# Single-mutation variants of an antibody Fv against a bacterial DUF503 protein

The antibody Fv covers a helical face of a bacterial DUF503 domain-containing protein, together with neighbouring strands and loops. This surface mixes acidic and basic side chains with leucines and aromatic residues. All structures and binding outcomes described here are computed rather than measured.

Target sequence: MVVGVLILELYIPDSGSLKGKRKEIKSIKDRLRSNFNVSVSEVDNQELWQRSSIGVAVAGSDVSQVKETIDKIESFVERNWAHLLLETRRELMNLGV

Starting Fv: VH: QVQLVQSGAEVKKPGASVKVSCKASGYGSTVNSLNWVRQAPGQGLEWMGWIMLNSNDADYAQKVQGRVTMTADTSTSTAYMDLRSLRSDDTAVYYCARRNRGNPHQRGLVWGQGTTVTVSS VL: DIVMTQTPLSLSVTPGQPASISCKSSQSLLISNGNSMLYWYLQKPGQPPQLLIYEASNRFSGVPDRFSGSGSGTDFTLKISRVEAEDVGIYYCMQFLQFPLTFGQGTKVEIK

Computed backbone of the complex, before any changes:
């Protein structure tokens, strides 16, 4: 089994409230879950900073399939939230299961 | 500083194709996606589409859908825009443009120098 | 598609006098954090567009403070407090809320 992780670093500038930030993050997570077969969570809770890190996990049968899914997820994120996106990082792990 | 360097000017006849290249260079540059924008003589700016460099996933403006293919070679950090079945109203300066990542104060587009494409019989 | 409408399309200004350019979007450019995804560019002859203002009101690094942006939602304004010779060119607003990216028609600013 191969697991791929994509970390999304987002900059959500001065919203005037934590409620606005939380709503934007929830919308991103919900749309990722509805469009992809993935697990999504906030990886780092930096409420004092106008940043959020969202982790996306993908499981698949081989590295090629997992990489393709991660590539599609990154395209989806760029298409919809480019204005927020600071950077992405990825790691693929072969668990040999 | 990321720089976008485009291929040179082209003169084409109607019905031909043109392929414009855009190479990203500069210290620490990571180019994830690229937009293509054109400007006809004396006219405004028109978005043509964009491409995700890692996947070659692309979206095209309706006006050019079916005539344009955008591709990328990540090993050379070069993107390509191939416009086919050229018409005289495709005469324009073609720009590649990318979003800066990693700096929230530079979130607009960074533009290449432009490539002039002239379509005339 | 989000339609961007600029007024005026042409502006002739005496040096040292103020100038003002309006941009209106066909729908709100607000995101949930209260910012507007509206950008102002200057295009000098033979050059690509250069960023002046990002997210409606923030000056890009190195842009003189005589340039200011204001507005939110659908109505935006670029102001030049004292027009100088180097400010000549075509000014564009652009929205970056959604694809396709769309631009105003441009406002040509020239010196009398």
């Amino acid at each position: 089994m191969v697991v791929g992780v994509l970390i999304l670093e987002l900059y959500i500038p001065d919203s005037g409230s934590l409620k606005g930030k939380r709503k934007e993050i929830k919308s991103i997570k919900d749309r990722l879950r509805s469009n992809f077969n993935v697990s999504v969570s906030e990886v780092d809770n930096q409420e004092l900073w106008q940043r959020s890190s969202i982790g996306v996990a993908v499981a698949g049968s081989d590295v090629s399939q997992v990489k393709e899914t991660i590539d599609k997820i990154e395209s989806f994120v760029e298409r919809n939230w480019a204005h927020l996106l600071l950077e992405t990082r990825r790691e693929l792990m072969n668990l040999g299961v | 500083q990321v720089q976008l360097v485009q291929s040179g000017a082209e003169v084409k006849k109607p019905g031909a194709s043109v392929k414009v290249s855009c190479k990203a260079s500069g210290y620490g540059s990571t180019v994830n996606s690229l937009n293509w924008v054109r400007q006809a003589p004396g006219q405004g700016l028109e978005w043509m589409g964009w491409i995700m460099l890692n996947s070659n996933d692309a979206d095209y403006a309706q006006k050019v859908q079916g005539r344009v293919t955008m591709t990328a070679d990540t090993s050379t950090s070069t993107a390509y825009m191939d416009l086919r079945s050229l018409r005289s109203d495709d005469t324009a300066v073609y720009y590649c443009a990318r979003r800066n990542r990693g700096n929230p104060h530079q979130r607009g587009l960074v533009w290449g120098q432009g490539t002039t494409v002239t379509v005339s019989s | 598609d989000i339609v961007m409408t600029q007024t005026p399309l042409s502006l002739s200004v005496t040096p040292g006098q103020p100038a003002s350019i309006s941009c209106k979007s066909s729908q709100s450019l607000l995101i949930s954090n209260g910012n507007s995804m509206l950008y102002w560019y200057l295009q000098k002859p033979g050059q690509p567009p250069q960023l002046l203002i990002y997210e409606a009101s923030n000056r890009f690094s190195g842009v003189p403070d005589r340039f200011s942006g204001s507005g939110s939602g659908t109505d935006f304004t670029l102001k030049i407090s004292r027009v100088e010779a180097e400010d000549v060119g075509i000014y564009y607003c652009m929205q970056f809320l959604q694809f396709p990216l769309t631009f105003g028609q441009g406002t040509k600013v020239e010196i009398k």

Numbering is sequential along each chain. The starting Fv is the first working design.

## 1. Heavy-chain D57N

With heavy-chain D57N, predicted affinity falls sharply. In CDR-H2, D57 forms a salt bridge with target R79, whereas the variant cannot be placed reliably on the target. Asparagine has nearly the same shape but no charge, which suggests that the charge matters. D57 stays.

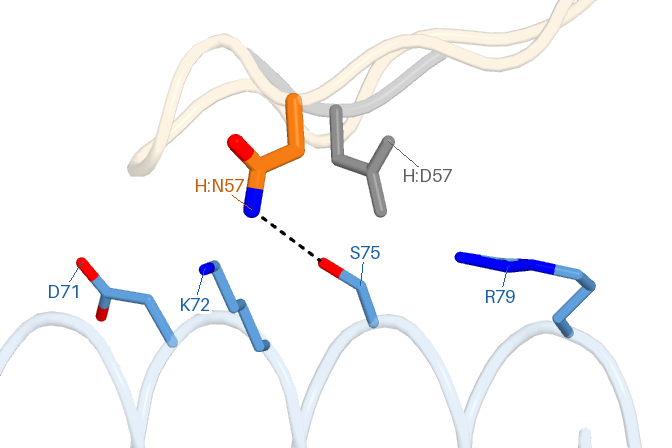
Heavy-chain D57N, with the old side chain in gray, the new one in orange, and target D71, K72, S75 and R79 in blue. Here and below, any dashes link polar atoms that lie close in one sampled model; only those that persist from model to model count as bonds in the text.

## 2. Heavy-chain N54L

According to the prediction, the heavy-chain N54L variant binds worse than the working design. N54, in CDR-H2, only grazes target K67, D71, E74 and R90, and the variant's placement is uncertain. Leucine may be a poor match for these charged surroundings. N54 is retained.

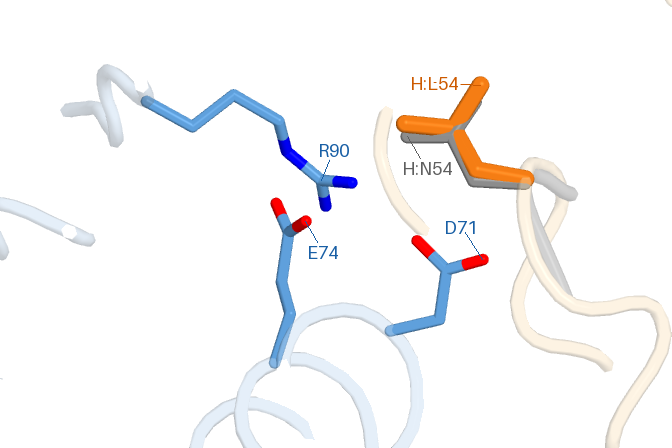
Heavy-chain N54L overlaid on the earlier pose, with target D71, E74 and R90.

## 3. Heavy-chain M52I

In predicted binding, heavy-chain M52I greatly underperforms the working design. M52 of CDR-H2 lies against target E74, S75 and E78, while the variant has no dependable binding geometry. Flexible methionine probably follows the helix surface in a way that β-branched isoleucine cannot. The mutation is dropped.

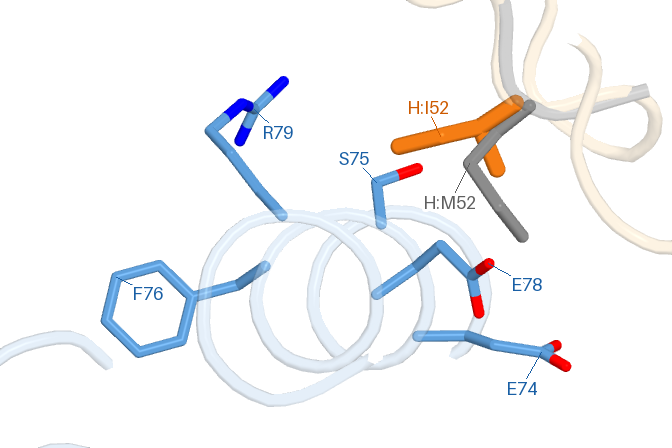
Heavy-chain M52I overlaid on the earlier pose, with target E74, S75, F76, E78 and R79.

## 4. Heavy-chain D59W

As for heavy-chain D59W, the Fv ends up with far weaker predicted binding. D59 supplies a second CDR-H2 salt bridge to target R79, and no reliable complex emerges with tryptophan. Lost charge, added bulk or both could be responsible. D59 stays.

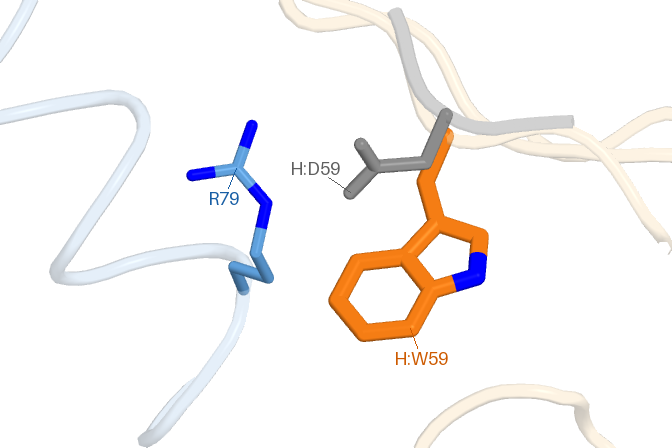
Heavy-chain D59W overlaid on the earlier pose, with target R79.

## 5. Heavy-chain S33R

Heavy-chain S33R sends computed affinity steeply down. In CDR-H1, S33 sits against target E78 and hydrogen-bonds to it. Arginine could in principle pair with that glutamate, but the variant's position is unresolved, and the site may simply have no room for a long side chain. Serine is kept.

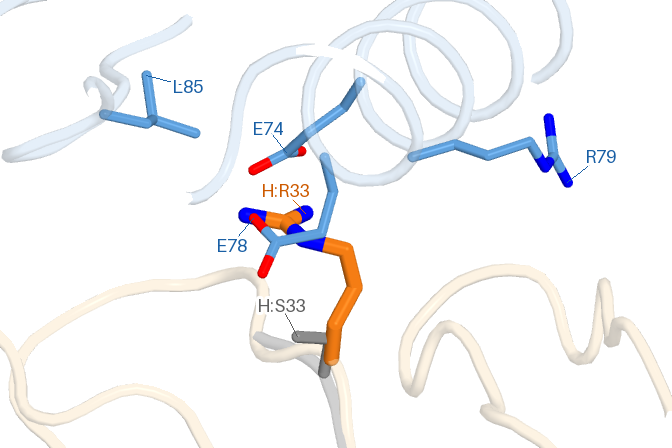
Heavy-chain S33R overlaid on the earlier pose, with target E74, E78, R79 and L85.

## 6. Heavy-chain R107L

The heavy-chain R107L variant is predicted to bind better than the working design. R107, in CDR-H3, rests on target Y11 and hydrogen-bonds to the backbone of target H83. Leucine makes no persistent target contact, but heavy-chain Q106 and light-chain L97 now pack against H83, and L97 adds a backbone hydrogen bond to it. The benefit thus appears indirect, with removal of arginine perhaps letting nearby loops settle around the histidine. R107L is carried forward.

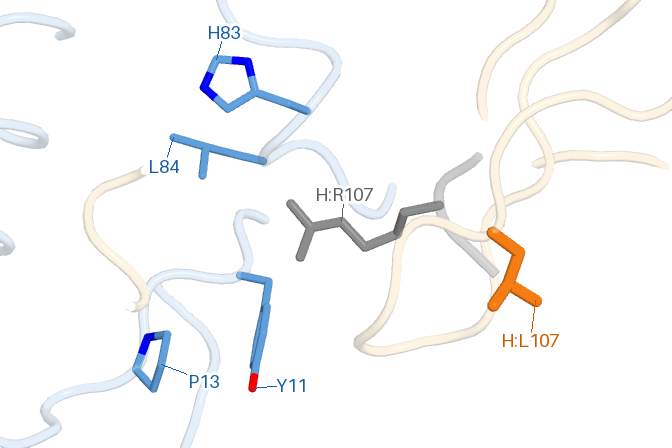
Heavy-chain R107L with target Y11, P13, H83 and L84.

## 7. Light-chain N33E

Light-chain N33E outperforms the working design in modelled binding. N33 of CDR-L1 packs against target P13, whereas glutamate only skims target S15 and S17. Elsewhere, light-chain F99 gains contact with target A82. A small shift of the light chain may help, but the glutamate's own contacts do not explain the gain. N33E joins the working design.

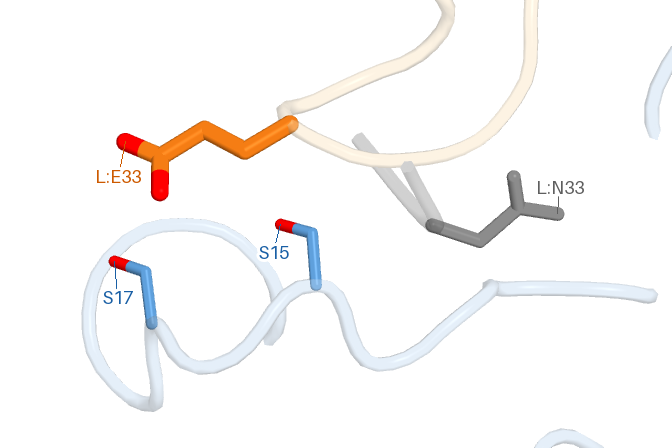
Light-chain N33E with target S15 and S17, the previous Fv overlaid on the new pose.

## 8. Heavy-chain P104Y

With heavy-chain P104Y, the Fv is expected to bind about as well as before. This CDR-H3 proline contacts target Y11, and tyrosine contacts target L48 instead. One packing interaction seems to replace another of similar value. The working design keeps proline.

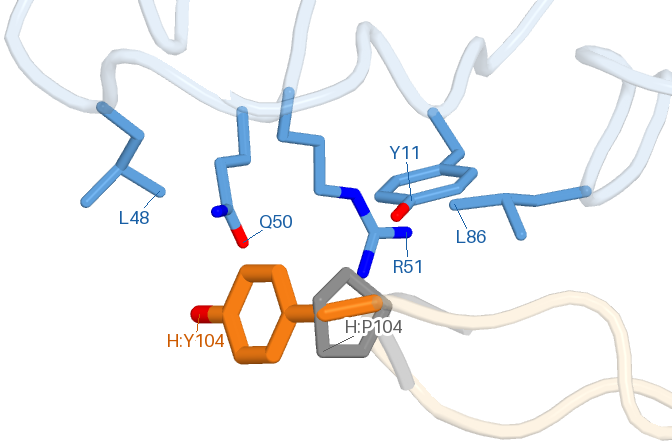
Heavy-chain P104Y with target Y11, L48, Q50, R51 and L86.

## 9. Heavy-chain D59E

For heavy-chain D59E, predicted affinity is down. Aspartate both packs against target R79 and forms a salt bridge with it. Glutamate keeps only the salt bridge, and light-chain F99 loses its contact with target A82. Charge alone therefore seems insufficient, as the extra methylene may disturb the fit. D59 is retained.

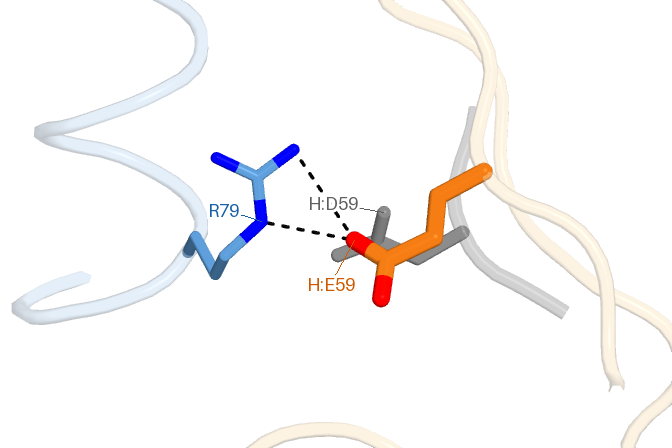
Heavy-chain D59E with target R79.

## 10. Heavy-chain R99M

The prediction has the heavy-chain R99M variant binding far worse than the working design. R99 of CDR-H3 forms a salt bridge with target E78, while methionine finds no stable partner on the target. Light-chain L97 also loses its packing and hydrogen bond with target H83. The charge pair probably helps to position the adjoining interface as well. R99 stays.

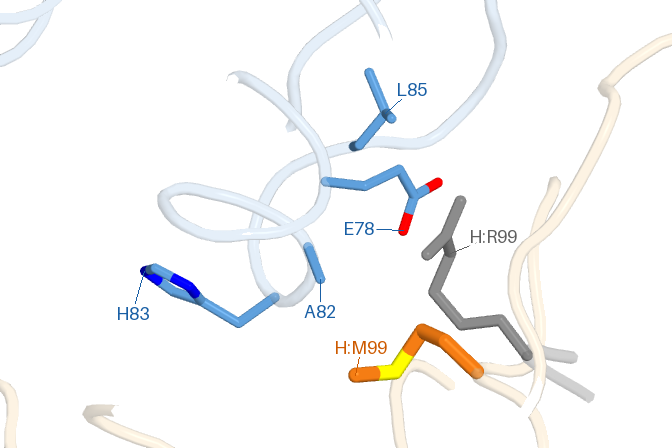
Heavy-chain R99M with target E78, A82, H83 and L85.

## 11. Heavy-chain N103L

In computed binding, heavy-chain N103L surpasses the working design. N103, in CDR-H3, hydrogen-bonds to target R51, whereas leucine packs against both R51 and target L86. Heavy-chain V31 and Q106 gain contacts with target L85 and L86, respectively, although heavy-chain P104 leaves target Y11. A nonpolar side chain plausibly suits the surface formed by L86 and the aliphatic stem of R51. N103L is carried forward.

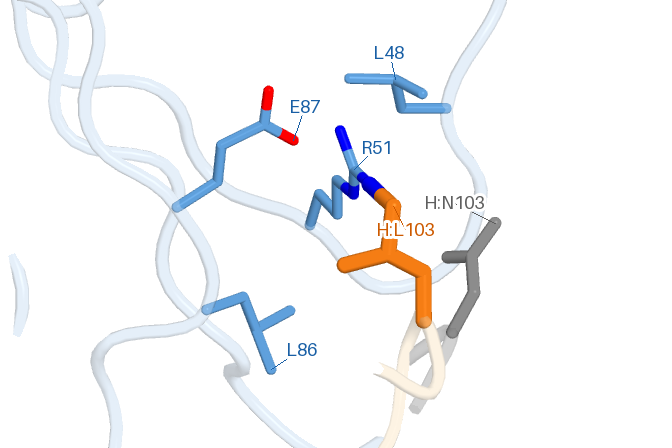
Heavy-chain N103L with target L48, R51, L86 and E87.

## 12. Heavy-chain W50S

Heavy-chain W50S leaves the Fv with much weaker predicted binding. W50 of CDR-H2 spans target S75, E78 and R79, and the serine variant cannot be positioned with confidence. Serine is presumably too small to replace the broad indole surface against the helix. Tryptophan is kept.

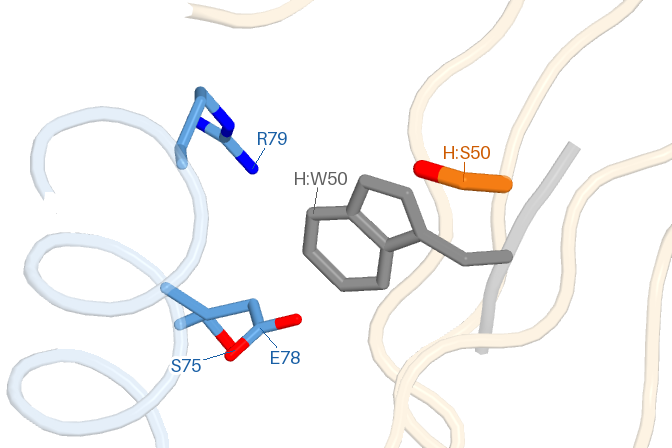
Heavy-chain W50S with target S75, E78 and R79.

## 13. Heavy-chain D59K

With heavy-chain D59K, modelled affinity drops steeply. The salt bridge and packing with target R79 give way to two positive charges close together, which probably repel. Heavy-chain S55 gains a hydrogen bond to target S75, but heavy-chain W50 loses contact with that serine, and heavy-chain N32 loses its hydrogen bond to target E74. Aspartate stays.

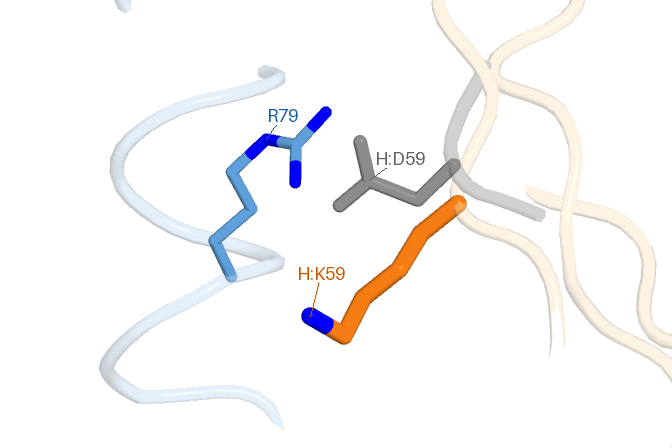
Heavy-chain D59K with target R79.

## 14. Light-chain F96Y

According to the prediction, the light-chain F96Y variant binds less well than the working design. F96, in CDR-L3, lightly brushes target A82 and H83, and tyrosine brushes only H83. The heavy-chain N32 hydrogen bond to target E74 disappears, as does heavy-chain Q106 packing against target L86. The added hydroxyl may disturb neighbouring loops, though such marginal direct contacts leave the cause unclear. F96 is retained.

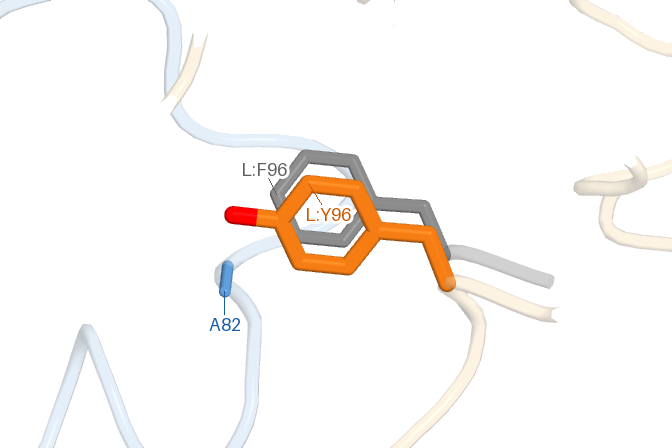
Light-chain F96Y with target A82.

## 15. Light-chain M37V

Light-chain M37V falls short of the working design in predicted binding. At this CDR-L1 position, both side chains contact target H83. With valine, however, heavy-chain Q106 loses its hydrogen bond to the target A82 backbone and its contact with target L86, and heavy-chain N32 no longer bonds to target E74. The shorter, branched side chain may change how the Fv sits around H83. M37 stays.

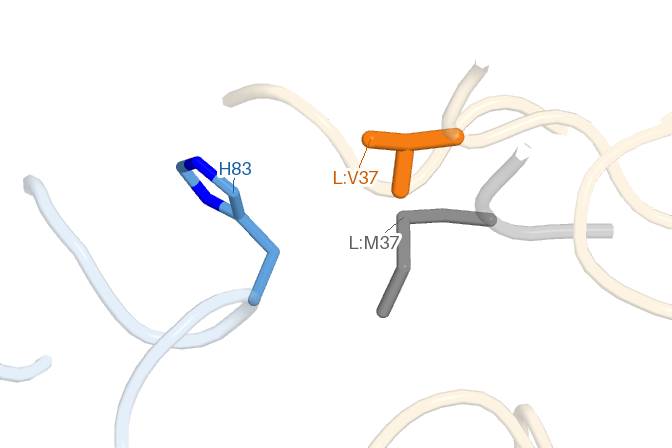
Light-chain M37V with target H83.

## Final design

The best design of the series combines heavy-chain N103L+R107L with light-chain N33E, and is predicted to bind far better than the starting Fv. Its interface is modelled with confidence.

Final Fv: VH: QVQLVQSGAEVKKPGASVKVSCKASGYGSTVNSLNWVRQAPGQGLEWMGWIMLNSNDADYAQKVQGRVTMTADTSTSTAYMDLRSLRSDDTAVYYCARRNRGLPHQLGLVWGQGTTVTVSS VL: DIVMTQTPLSLSVTPGQPASISCKSSQSLLISEGNSMLYWYLQKPGQPPQLLIYEASNRFSGVPDRFSGSGSGTDFTLKISRVEAEDVGIYYCMQFLQFPLTFGQGTKVEIK

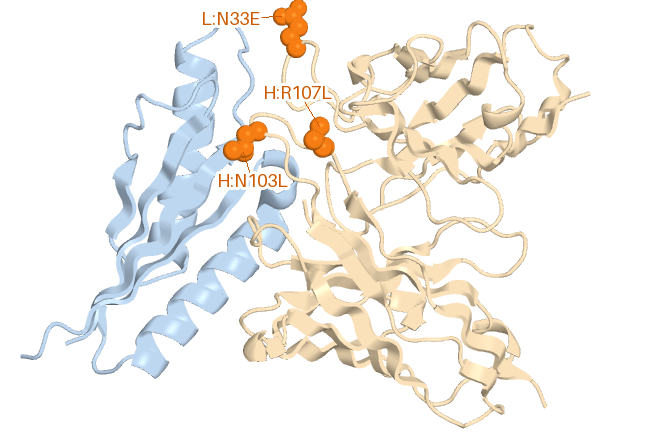
The final complex, with the target in pale blue, the Fv in pale orange and the side chains that differ from the start as orange spheres.

## What the predictions favor

Along the target helix, the predictions favor complementary charges with a close fit. Target R79 pairs with aspartates at heavy-chain 57 and 59, and target E78 with arginine at heavy-chain 99 and a small serine at heavy-chain 33. Heavy-chain W50 and M52 cover the helix with a broad aromatic ring and a flexible nonpolar chain.

Near target R51 and L86, leucine is preferred to asparagine at heavy-chain 103, while heavy-chain 104 accepts proline or tyrosine. Around target H83, the favored arrangement has light-chain M37, F96 and L97, with leucine in place of arginine at heavy-chain 107. Glutamate is preferred to asparagine at light-chain 33, for reasons that remain unclear.

The predictions argue against removing or reversing the charges facing target E78 and R79, placing a long side chain at heavy-chain 33 or a small one at heavy-chain 50, and putting leucine in the charged surroundings of heavy-chain 54. Even conservative mutations lower predicted binding here, including glutamate for heavy-chain D59, tyrosine for light-chain F96, and the β-branched replacements tried for heavy-chain M52 and light-chain M37.